Mutational analysis of a minibinder against a periplasmic heavy metal sensor

The surface covered by the binder lay on a periplasmic heavy metal sensor from an unclassified Gemmatimonadota bacterium, represented by what may be a single domain. It comprised the N-terminus, a proline-rich loop, a helical face with hydrophobic residues set among arginines, and part of the C-terminal tail. All structures and effects on binding described here came from prediction, and none was measured in the laboratory.

Target sequence: MELLFRDITLTPAQQAKVDSIQAHYRSERPSFTPGTPPDSATRDKIRALFQRERDDLRAVLTPDQQKTFDRNVEEMRQRRPGGGS

Starting binder, 76 residues: SAKALSTRFFELIMAGASAEEIERVIRELQRAMPRSRRAQRAADQAREVLREGGGEMTPSVDEQLFELLEKVAALA

In the starting model, the binder's first helix met the target's proline-rich loop through T7, F10 and E11, while M14 rested against target F32, I46 and F50. Its fourth helix ran along the helical face, placing F66 on target R43, I46 and F50, with D62, E63, E67 and E70 paired to nearby arginines. Binder E56, T58 and S60 held the target's N-terminus. Each trial was compared with the baseline, the best design up to that point.

The first trial combined E11→D and E63→I, and ranked far worse. Binder E11 had lain against target P34 and hydrogen-bonded to the backbone of G35, while E63 had touched target F50 and formed a salt bridge with R54. Aspartate has a shorter reach, and isoleucine cannot pair with arginine. Either could have contributed, but the variant could not be placed reliably on the target, so its contacts were unknown.

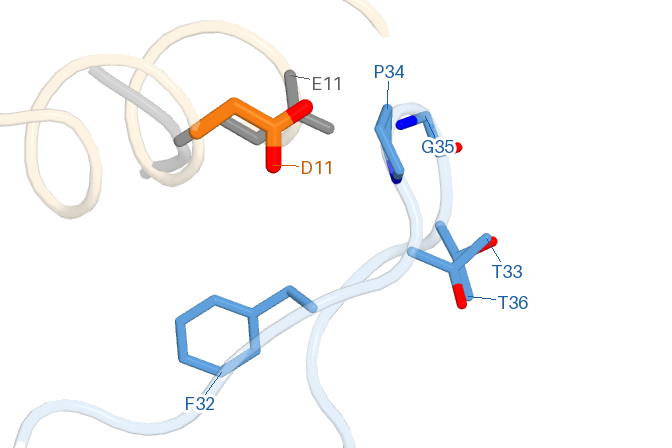
E11→D laid onto the earlier pose beside target residues F32 to T36, with the old side chain gray, the new one orange and the target blue. Here and below, any dashes link polar atoms that lie close in one sampled model; only those that persist from model to model count as bonds in the text.

With E63→K, L68→A and E70→D, predicted affinity was much lower and the binding position uncertain. Lysine put a positive charge where binder E63 had paired with target R54, and alanine removed most of the side chain that had touched target P81. Aspartate shortened the acid that had bridged target R43 and R47. Poorer pairing with the arginines was a plausible cause, though it could not be separated from the lost packing.

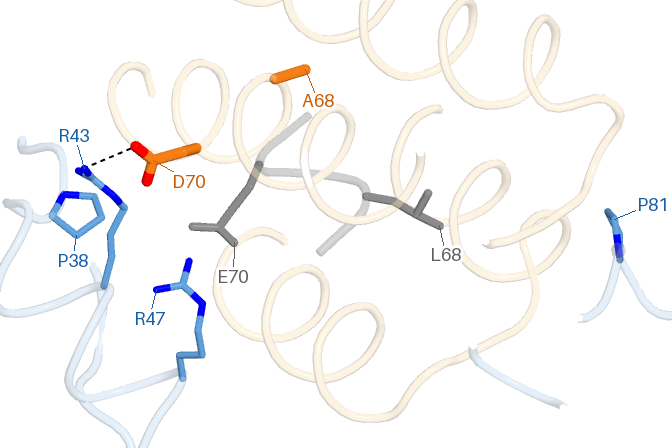
E70→D and L68→A with target P38, R43, R47 and P81.

The third trial introduced F9→L, D44→R and P59→Y, which together were predicted to strengthen binding. Binder positions 9 and 44 had no persistent target contact before or after. At the start of the fourth helix, P59 had touched target Q22 and E53. Tyrosine instead lay against target L4, F50, E53 and R54, and made hydrogen bonds involving its own backbone at E2 or the target's backbone at F50. A large ring with a polar tip seemed well suited to this partly hydrophobic site, although its effect was not isolated. Nearby packing also adjusted, with binder T7 gaining target P37, F66 gaining R47, F10 exchanging I46 for R43, and S60 leaving L4. All three mutations entered the baseline.

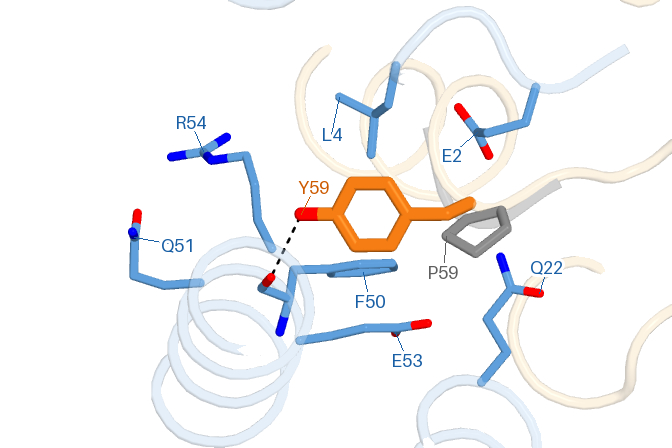
P59→Y among target E2, L4, Q22, F50, E53 and R54.

Adding S6→E in the first helix and A73→F in the fourth left the ranking essentially unchanged. Neither binder position engaged the target consistently with either side chain, and binder F10 merely moved from target R43 back to I46. The added charge and bulk apparently found no partner, and the pair was not retained.

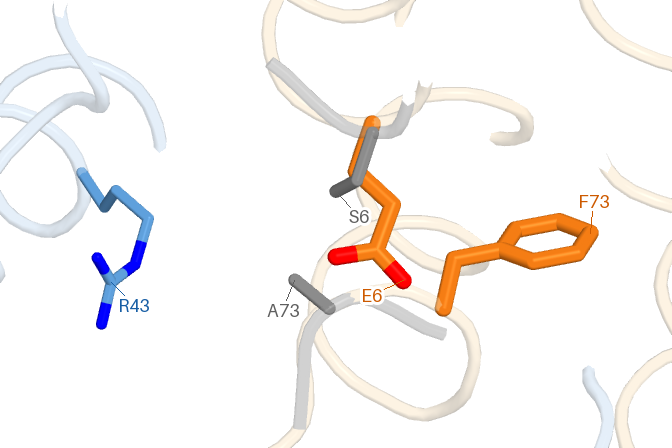
A73→F and S6→E with target R43.

A variant carrying T58→S, S60→A and F66→W came out far behind in the prediction, with no dependable binding arrangement. Binder T58 had rested on target E2, and S60 had hydrogen-bonded to that residue. The mutations removed a methyl group from the former and the hydroxyl from the latter. Binder F66 had fitted among target R43, I46, R47 and F50, where tryptophan may have been too large. Both the N-terminal grip and the central packing were thus altered at once.

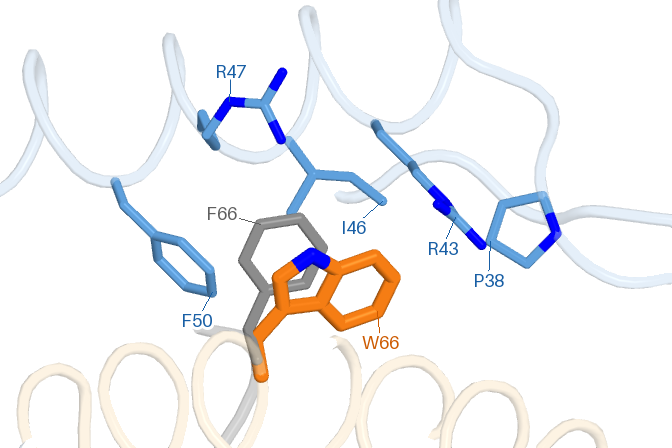
F66→W with target P38, R43, I46, R47 and F50.

In the sixth trial, S6→E was paired with A43→L, and the design outperformed the baseline in silico. Neither binder residue made lasting contact with the target, so the interface did not explain the gain. Leucine might have improved packing around the binder's third helix, but neither mutation was tested alone. Both were carried forward.

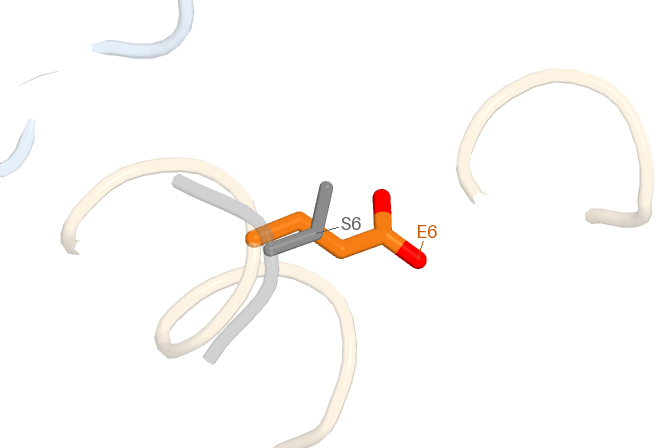
S6→E, with no target residue close enough to be drawn.

The combination of A73→F and A74→P ranked worse. Both positions were near the end of the binder's fourth helix and stayed clear of the target, yet binder E11 lost its hydrogen bond to the backbone of target G35. Proline interrupts helical hydrogen bonding, so the effect may have been indirect, through the binder's own structure.

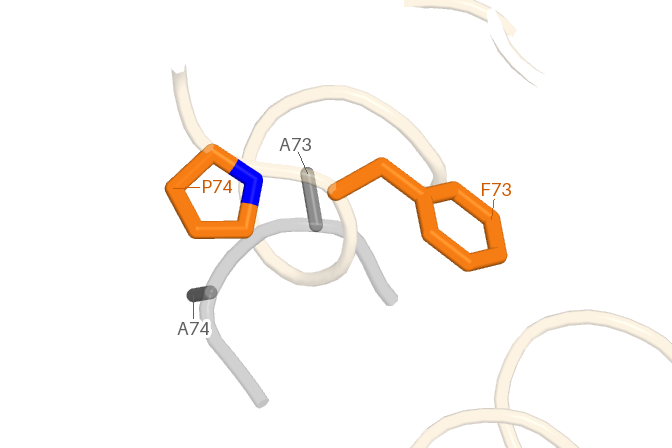
A73→F and A74→P, with no target residue within drawing range.

Next came E11→A, S60→G and E70→R, which were predicted to weaken binding greatly and gave no trustworthy model of the complex. Alanine was too short to reproduce the contacts of binder E11 with target F32, P34 and G35. Glycine removed the serine side chain beside target E2 and L3, and could have loosened the helix. Arginine at binder position 70 replaced an acid paired with target R43 and R47, making repulsion one likely contributor.

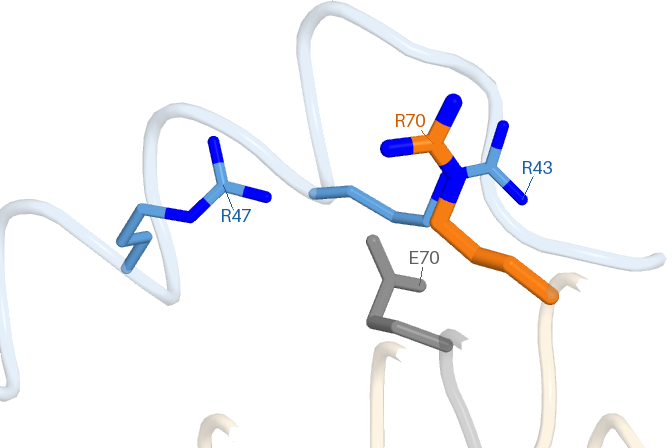
E70→R with target R43 and R47.

The ninth trial, L69→V with K71→E, finished about level with the baseline in the prediction. Binder position 69 remained outside the interface. K71 had hydrogen-bonded to the backbone of target P81, whereas glutamate only grazed that residue, and the backbone of binder A15 gained a hydrogen bond to target R26. The bond to the target's tail therefore seemed dispensable, or its loss was offset. The baseline was kept.

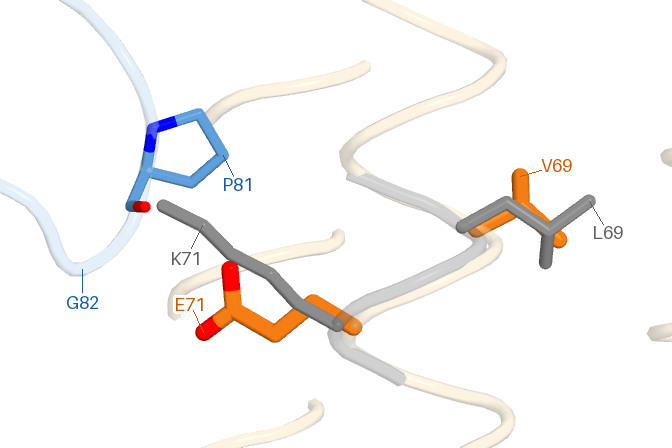
K71→E and L69→V with target P81 and G82.

When L69→V was combined with A73→F, the design underperformed in silico. Neither binder position had a regular target contact before or after, leaving the decline unexplained by the interface. Each mutation had already appeared in a neutral pair. As the two sit one helical turn apart, shrinking one and enlarging the other may have disturbed the binder's internal packing.

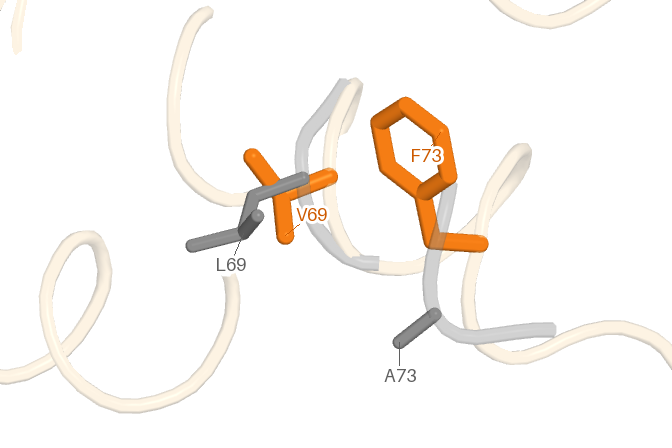
A73→F and L69→V, with no target residue near enough to show.

For I26→V, G53→A and Y59→A, predicted affinity fell sharply. Binder positions 26 and 53, in the second and third helices, lay away from the target. Alanine at position 59 kept the backbone hydrogen bond to target E2 but lost the tyrosine's packing on L4, F50 and E53 and its hydrogen bonds to F50 and R54. The binder also shifted on the target. Together with the third trial, this supported an anchoring role for the tyrosine side chain, although the other two mutations could have affected the fold.

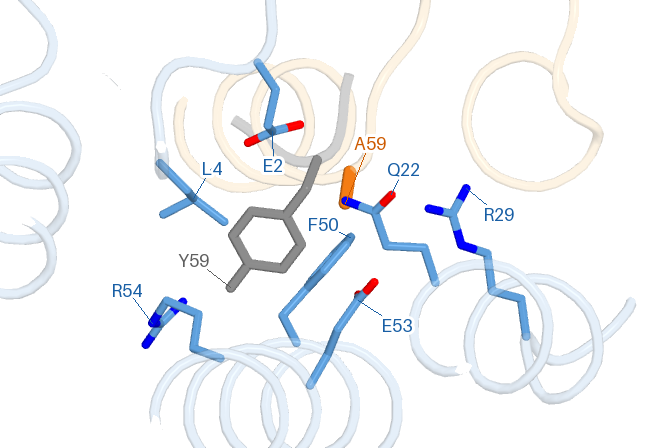
Y59→A among target E2, L4, Q22, R29, F50, E53 and R54.

The twelfth trial brought together T58→I, Q64→I and F66→P, and ranked far below the baseline. No convincing complex was obtained. The isoleucines replaced polar binder residues that had touched target E2 and M76, respectively. Proline removed the ring that had covered target I46, R47 and F50 and put a helix breaker in the middle of the fourth helix, which offered a ready explanation without excluding the others.

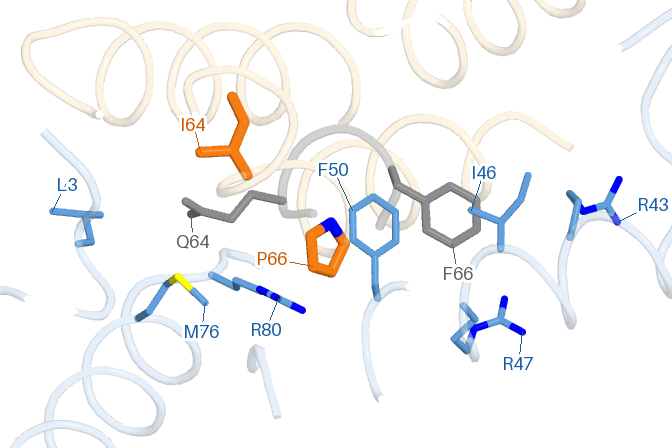
F66→P and Q64→I laid onto the earlier pose, with target L3, R43, I46, R47, F50, M76 and R80.

Changing the binder's loop through E56→L and T58→I was predicted to weaken binding severely, and again left its placement unresolved. E56 had hydrogen-bonded to the backbone of target M1, which a leucine side chain cannot do. T58 had lain against target E2, and its hydroxyl may also have capped the following helix. Since only these two positions changed, the result suggested that this loop needed polar character at one or both.

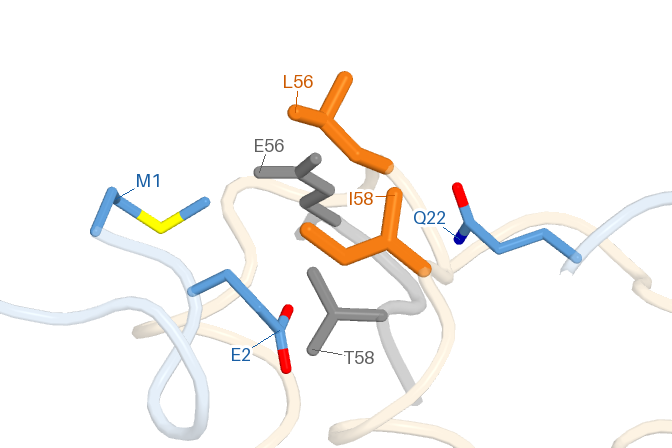
T58→I and E56→L with target M1, E2 and Q22.

With E56→D, S60→R and Q64→N, the design came out well behind in the prediction, by a large margin, and adopted a different binding position. The original binder residues had engaged target M1, E2 and L3, and M76, respectively, whereas none of the replacements held a consistent contact. Arginine might have been expected to pair with target E2, but its bulk perhaps did not fit where serine had. The shorter side chains at 56 and 64 may also have fallen short of their partners.

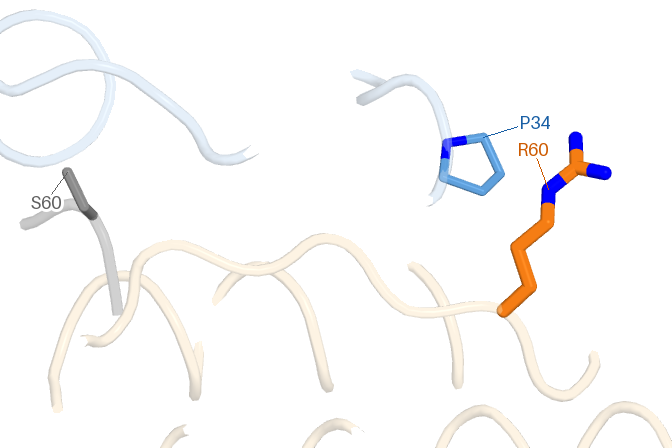
S60→R, with the old binder laid onto the new pose and target P34 drawn.

The fifteenth trial tested E11→P, Q45→E and E63→W, and predicted affinity was lower. Proline, which is poorly suited to a helix, lost all the contacts of binder E11 with target F32, P34 and G35, and binder T7 left target P37. Glutamate at position 45 still touched target P81. Tryptophan at 63 kept target F50 and reached M76 and R77, but gave up the salt bridge that E63 made with R80 in this baseline. Binder E6 gained a salt bridge to target R43. The new contacts apparently did not make up for those lost.

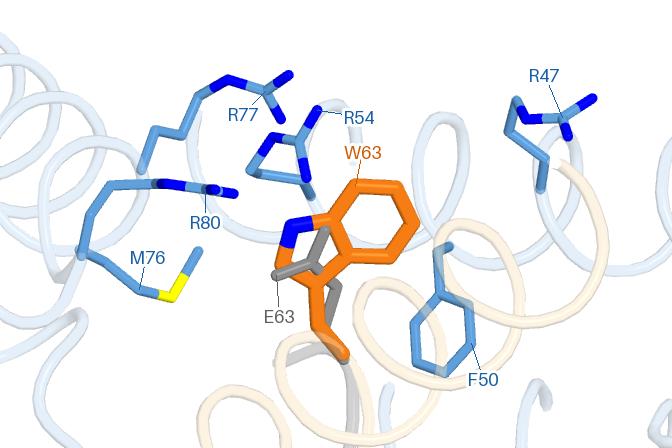
E63→W with target R47, F50, R54, M76, R77 and R80.

E11→Q together with D62→E made little difference to the ranking. Glutamine still touched target F32 but lost P34 and the hydrogen bond to G35. The longer acid at binder position 62 kept target R29 and F50 and added a salt bridge to R26, while the backbone of binder M14 gained a hydrogen bond to R29. Gains and losses may have balanced, and the bond to G35 did not appear indispensable. Neither mutation was adopted.

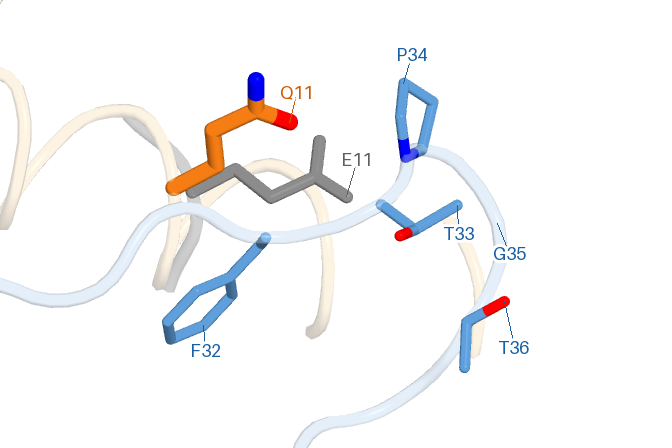
E11→Q beside target residues F32 to T36.

The seventeenth trial, with F10→Y, E56→N and E67→D, performed comparably to the baseline in silico. Tyrosine preserved the packing of binder F10 on target P38 and R43 and added F32. Asparagine at 56 only brushed target M1, suggesting that a polar residue there could serve without the original hydrogen bond. Binder E67 had been marginally in touch with target R47 and R80, so little was lost when aspartate reached neither. The baseline stood.

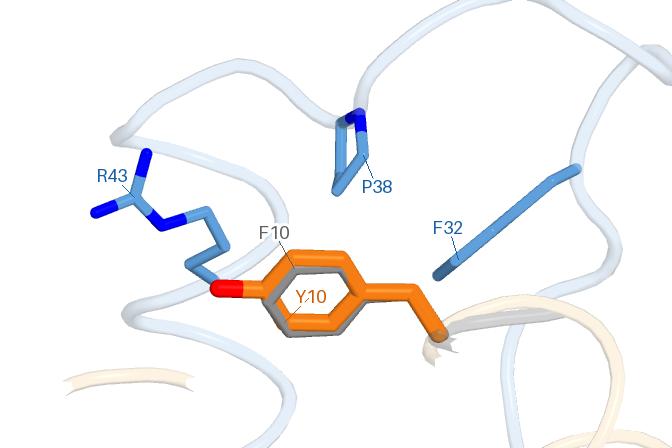
F10→Y with target F32, P38 and R43.

The best design overall was that of the sixth trial, which carried S6→E, F9→L, A43→L, D44→R and P59→Y. It ranked far better than the start and had a confidently predicted interface. Of its five new residues, only Y59 was in steady contact with the target.

Final binder: SAKALETRLFELIMAGASAEEIERVIRELQRAMPRSRRAQRALRQAREVLREGGGEMTYSVDEQLFELLEKVAALA

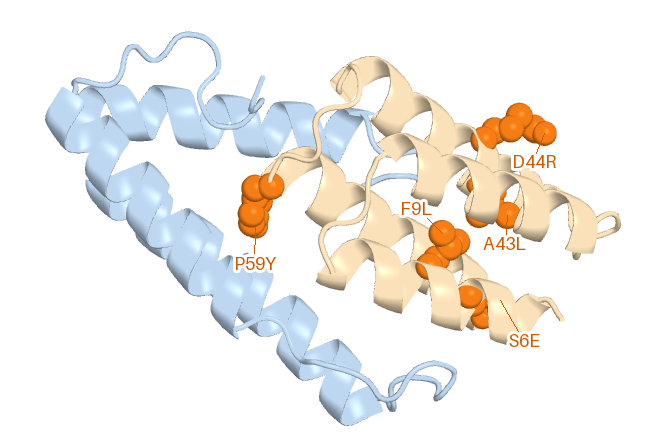
The final complex, with the target pale blue, the binder pale orange and the side chains that differ from the start shown as orange spheres.

Taken together, the predictions favored hydrophobic coverage of target F50 and its neighbours, with tyrosine at binder position 59, phenylalanine at 66 and methionine at 14, the last of which was never varied. Along the proline-rich loop, they accepted phenylalanine or tyrosine at binder position 10 and a long polar residue, glutamate or glutamine, at 11. They favored acids facing the target's arginines, namely aspartate or glutamate at binder position 62 and glutamate at 63 and 70. At the target's N-terminus, they favored a polar residue at binder position 56, with threonine at 58 and serine at 60, while positions 67 and 71 appeared more permissive. Designs ranked worse when they placed positive charge opposite the arginines, made the loop hydrophobic, replaced S60 or F66, trimmed Y59 to alanine, or introduced proline at 11, 66 or 74. Because every trial changed several residues, these predicted preferences were firmer for regions of the interface than for any single mutation.